The target is a chalcone isomerase domain-containing protein from Inhella: MSCKSPWSRREALGAVLLAALSPAVRSQPALEPLPEWPLRAQARFRVFGLHVYDARLYAPQALDAQRWPEQPFALELEYARDLKGERIADRSLEEMQRQGELPAAQAQAWLAAMRATFPDVRAGDRLRGVHEPERGARFWFNGKPRGEPLAADFSRRFFGIWLHPATSASDLRRRLLGL

The starting design is a 67-residue minibinder: DDDDDDDSWTLQIQERLESAVAGMDPAERRAAIREMMRFLELFEDAPDDPDIKLFRRAVRRLARRYL

The predicted pose of the binder on its target:
Amino acid sequence: MSCKSPWSRREALGAVLLAALSPAVRSQPALEPLPEWPLRAQARFRVFGLHVYDARLYAPQALDAQRWPEQPFALELEYARDLKGERIADRSLEEMQRQGELPAAQAQAWLAAMRATFPDVRAGDRLRGVHEPERGARFWFNGKPRGEPLAADFSRRFFGIWLHPATSASDLRRRLLGL
Amino acid sequence: DDDDDDDSWTLQIQERLESAVAGMDPAERRAAIREMMRFLELFEDAPDDPDIKLFRRAVRRLARRYL
């Protein structure tokens, strides 16, 4: 009778958002197309043996374990199961809070933004988040832009769900960073 | 060494989970069961998923037994 190793370190799920509008005195910029960067890593994410999604990391350069907040990349999740966006947003905030103190007002604002934007997903759906260090985060759902660009501080905290050393998903982090 | 994603996993989930926690001390076991319950929260309002349904049932048994 074999005993399994600790398996509790699988993983957080995540996505998206903060909205901002500019007055339209001038034409608004067109939404940017998805970046075309090479695939750097991919991994299947399982929790308690259950397949939740496949993660794919795209970036112009390999990510560094310490410098990734200053590097551009895209992380695309292809879901294997149906999930409600509200639950994904709730869990995302919990995982963001693992990274360190988060003022209550900021936590509340980020949760509201994620709940308003995060789509319900079905098996086979793809959600791609793009991190640009100076610009923040943008998201695409099944290839279509989703929501408004989110600030840089949100983006660093959000992608820390997968890439920060405090992640609940240490195996996935190692695979995405090539460690 | 582990078989992932086959029918024997879904049919034997109760036994696998009980075996996995049986070797833990009581505090670790309670923490592991609470992590399983936290994972299930992701699926609270989602459409029925047969694997999640079986997993939820197994976790409920563990919680009654050990929590």

The site pairs a hydrophobic patch (target V47, F48, L50, V52 and L83) with a set of arginines (target R81, R87 and R91). The binder covers the patch with M36, F39, L42 and F43 from helix 2 and F55 from helix 3, while its D45, D49 and D51 supply salt bridges. All structures and binding outcomes here are computed, and none is measured. Each round modifies the parent, meaning the best design so far.

Round 1 combines W9L in helix 1 with L42D in helix 2 and gives a poorer predicted binder. Binder L42 lies against target L83, R87 and R91. Aspartate forms a salt bridge with R91 but leaves L83 and sits near target E11, so the new pairing may not repay the lost packing. Binder W9 only grazes the target to begin with.

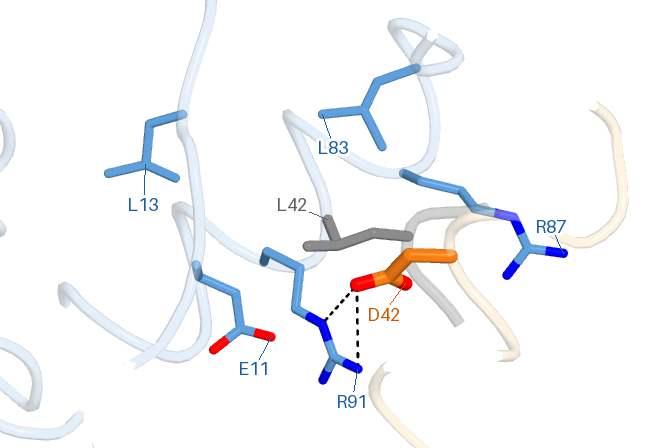
L42D with target E11, L83, R87 and R91, showing the old side chain in gray, the new one in orange and target residues in blue. The close-ups each come from a single predicted structure, whose polar contacts are dashed; the description keeps to bonds found in a majority of the models.

Round 2, E35A and F39P in helix 2, is strongly disfavored by the calculation. Binder E35 is peripheral, but F39 rests on target V47, F48, L50 and V52. The variant cannot be placed reliably, so there are no new contacts to read. Proline removes the aromatic ring and probably distorts the helix too.

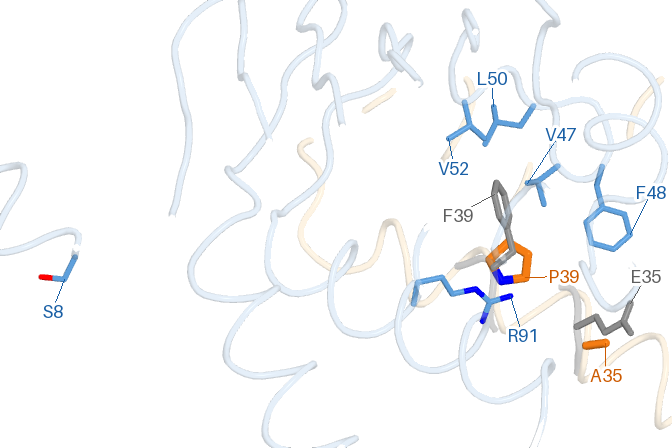
F39P and E35A with target V47, F48, L50 and V52.

Round 3 pairs the loop substitution P47N with D51W in helix 3, making a much poorer predicted binder. Asparagine gives up the proline's contact with target D82. Tryptophan still touches target R81 but cannot keep the salt bridge, which suggests that bulk is no replacement for charge here.

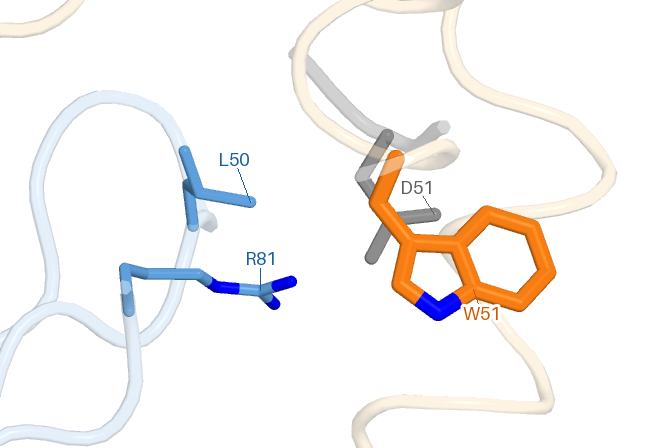
D51W with target L50 and R81.

In round 4, the calculation strongly disfavors D2E with M36D. Binder position 2 has no lasting contact either way. Binder M36 leans on target F48, whereas aspartate hardly reaches it, and the binder shifts so that helix 1 meets that ring. A charge beside an aromatic surface is the likely problem.

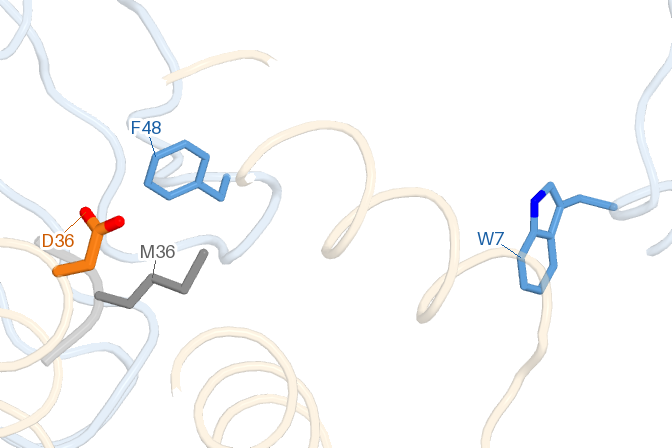
M36D with target W7 and F48.

Round 5, D4E and R38F, leaves predicted binding about level, and the parent stays. In helix 2, binder R38's backbone hydrogen bond to target R91 gives way to phenylalanine packing against target R91 and E94, perhaps an even trade. Binder position 4 remains off the interface.

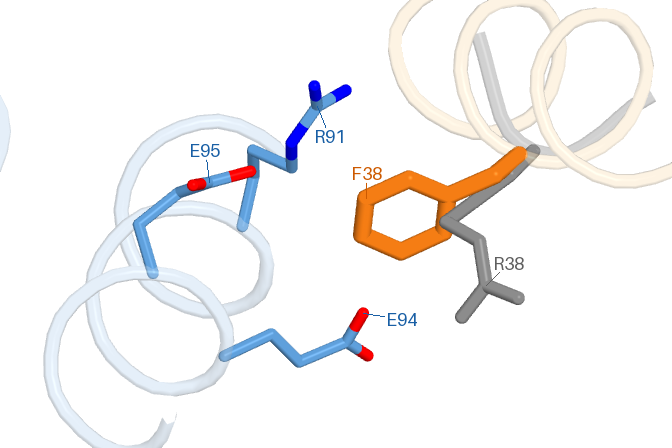
R38F with target R91, E94 and E95.

Round 6 brings I13N in helix 1 and E44R in the loop after helix 2, and the result is a better predicted binder. Both are carried forward. Local contacts do not explain it: binder position 13 has no steady contact, and the new arginine sits near the like-charged target R87. The benefit may be indirect, since binder D7 gains bonds to target R44 and H51, binder W9 hydrogen-bonds to the target F48 backbone, and binder E41 no longer crowds target E94.

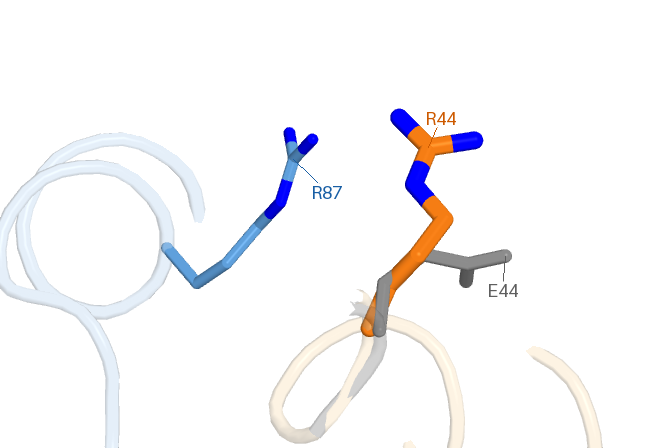
E44R with target R87.

Round 7, F39D with D45E, yields a much poorer predicted binder than this new parent. Binder D39 pairs with target R91 but keeps only target V47 of the ring's hydrophobic partners, and the pose moves. In the loop, binder E45 loses the salt bridge to target R87 and approaches the acidic target E86. Either change could hurt.

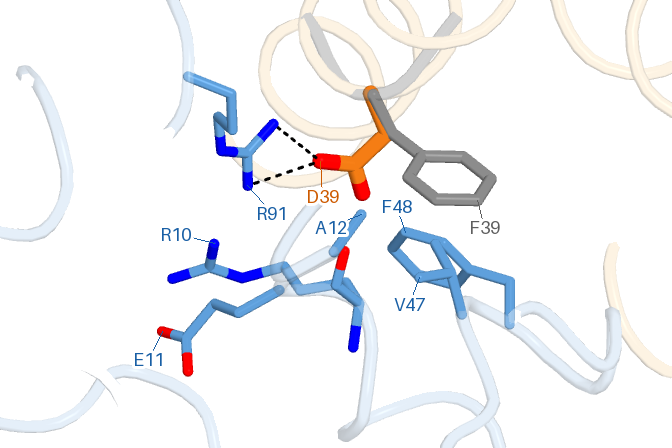
F39D with target V47, F48 and R91, the old binder overlaid on the new pose.

Round 8 tries D7S and L42A, which the calculation disfavors. In helix 1, serine drops binder D7's links to target R44, R46 and H51, keeping only a backbone hydrogen bond to target R81. Alanine scarcely reaches target L83 and R87, where leucine fits snugly. Binder D6 takes over the salt bridges in a shifted pose, so lost packing seems the likelier cost.

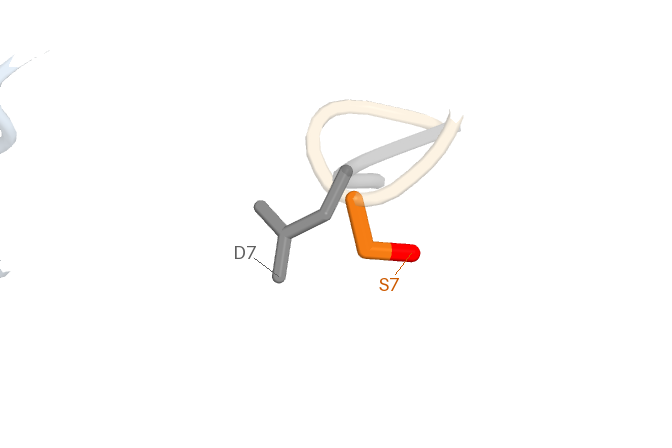
D7S, the old binder overlaid on the new pose, with no target residue near enough to draw.

With F39R and R44V, round 9 is strongly disfavored by the calculation. Binder R39 still lies on target V47 and F48 and adds a hydrogen bond to target S168, but lets go of target L50 and V52. Valine removes the like-charge pairing with target R87, yet any relief appears too small to offset the uncovered patch.

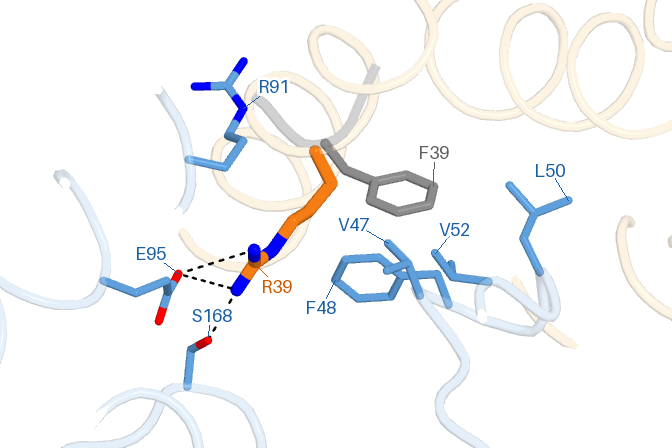
F39R with target V47, F48, L50, V52 and S168.

Round 10 makes D7L and L42R, and a much poorer predicted binder results. Leucine loses all of binder D7's polar contacts. Binder R42 abandons target L83 and R87 and settles against target R91, which binder R38 now also approaches. That cluster of positive charge is plausibly repulsive.

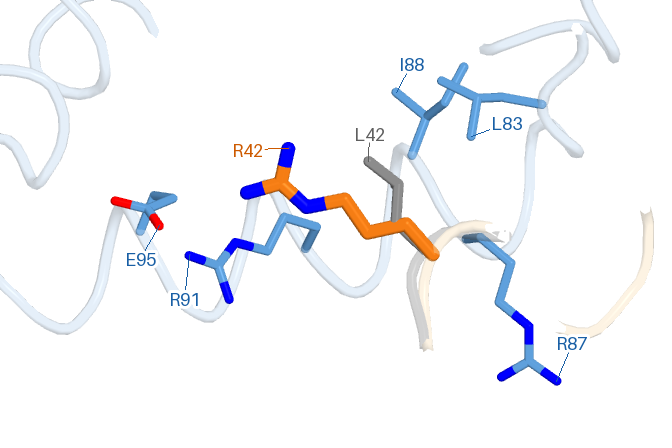
L42R with target L83, R87, I88 and R91.

The calculation disfavors round 11, M36V with D51N. Valine keeps the methionine's contact with target F48, but asparagine loses the salt bridge to target R81 and only brushes it as the pose shifts. Since asparagine is about the size of aspartate, this points toward charge, although the valine may contribute.

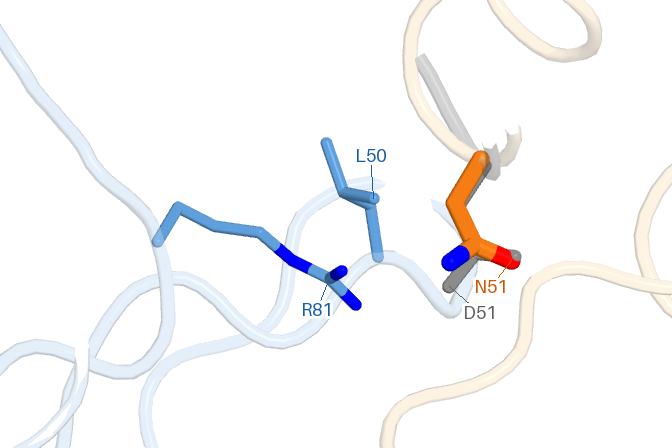
D51N with target L50 and R81.

Round 12, E35D and F39D, is a much poorer predicted binder. The binder moves, and its new aspartates form salt bridges with target R9 and R91, respectively. All of binder F39's hydrophobic packing is gone, and the added ion pairs apparently cannot replace it.

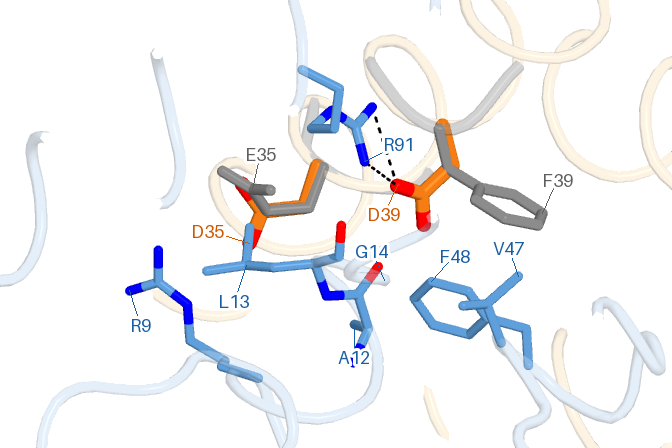
F39D and E35D with target R9, V47, F48 and R91, the old binder overlaid on the new pose.

Round 13 joins L42W to F55Q and is heavily disfavored by the calculation. In an altered pose, tryptophan meets target V52 and R91 instead of L83 and R87, so it may be too large for the leucine's place. Glutamine exchanges binder F55's packing on target F48 and L50 for a hydrogen bond to the F48 backbone.

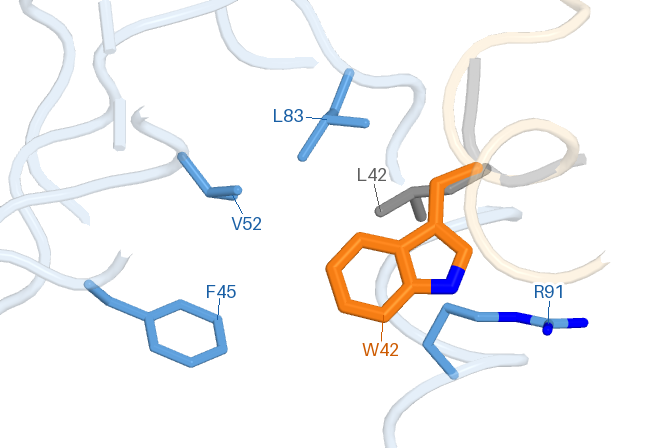
L42W with target F45, V52, L83 and R91, the old binder overlaid on the new pose.

In round 14, D6E and D7N make little difference to predicted binding, so the parent is kept. Binder N7 holds just a hydrogen bond to target R46, and binder position 6 loses its faint touch on that residue. Binder D7's salt bridges therefore look dispensable.

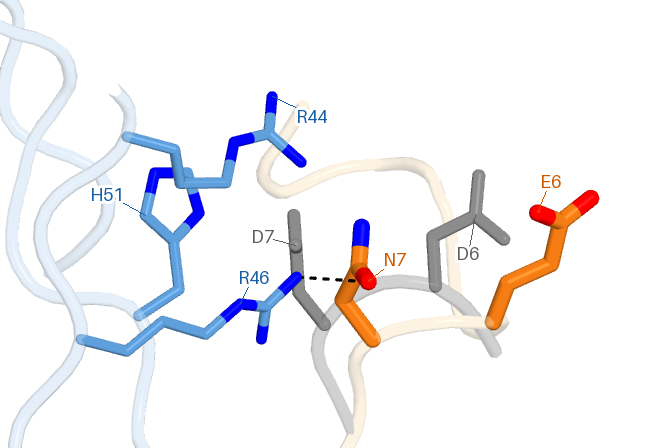
D7N and D6E with target R44, R46 and H51.

Round 15, D49W in the loop before helix 3 plus F55L, gives a much poorer predicted binder. Tryptophan lies against target R81 and A123 but forfeits the salt bridge to R81. Leucine, though hydrophobic, fails to hold the phenylalanine's contacts with target F48 and L50. The pose shifts, and either loss could be responsible.

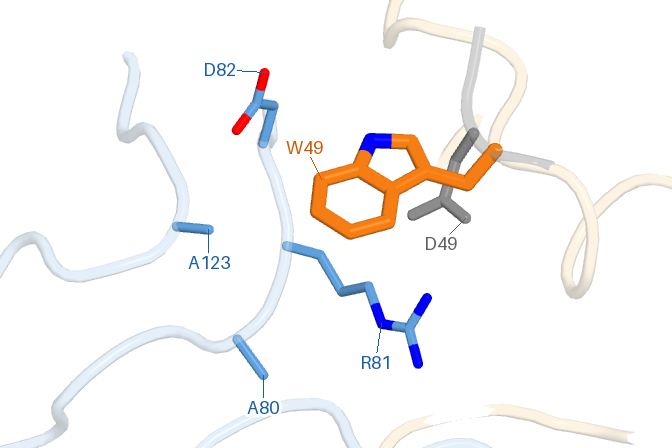
D49W with target A80, R81, D82 and A123.

Round 16 places W9Q and Q14N in helix 1 and is favored by the calculation, so both are kept. Neither new residue contacts the target steadily, and binder W9's contacts with target F48, G49 and L50 disappear. The binder resettles with its L17 on target F48 and its D51 on target L50. That seating may be the benefit, but neither substitution can be credited alone.

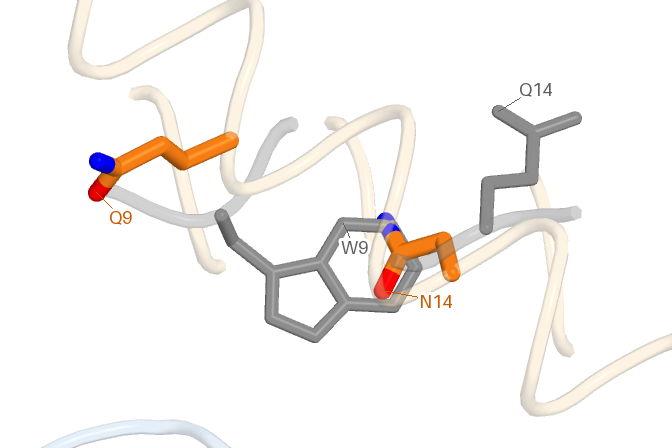
W9Q and Q14N, the old binder overlaid on the new pose, with no target residue near enough to draw.

The best design comes from round 16, carries W9Q, I13N, Q14N and E44R, and is a better predicted binder than the start, with a confidently modelled interface: DDDDDDDSQTLQNNERLESAVAGMDPAERRAAIREMMRFLELFRDAPDDPDIKLFRRAVRRLARRYL

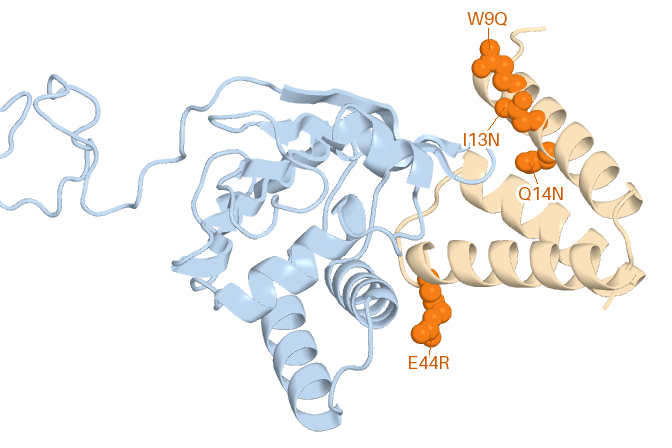
The final complex, with the target in pale blue, the binder in pale orange and side chains that differ from the start as orange spheres.

Because substitutions always come in pairs here, the preferences at single positions are inferences. The predictions favor an intact hydrophobic center: aromatic binder F39 across target V47, F48, L50 and V52, aromatic binder F55 on target F48 and L50, and medium-sized, nonpolar binder L42 against target L83 and R87. Binder M36 adds flexible nonpolar cover for target F48, and binder F43, which is never varied, covers target R81 and L83. Beside this center, the predictions favor acidic binder D49 and D51 paired with target R81.

The calculation disfavors designs that put charge at binder positions 36, 39 or 42, even when a new salt bridge forms. It likewise disfavors those with proline at binder 39, no ring at 55, or no acid at 49 or 51. The predicted gains come from polar substitutions in helix 1 and the loop after helix 2, with the central side chains left in place.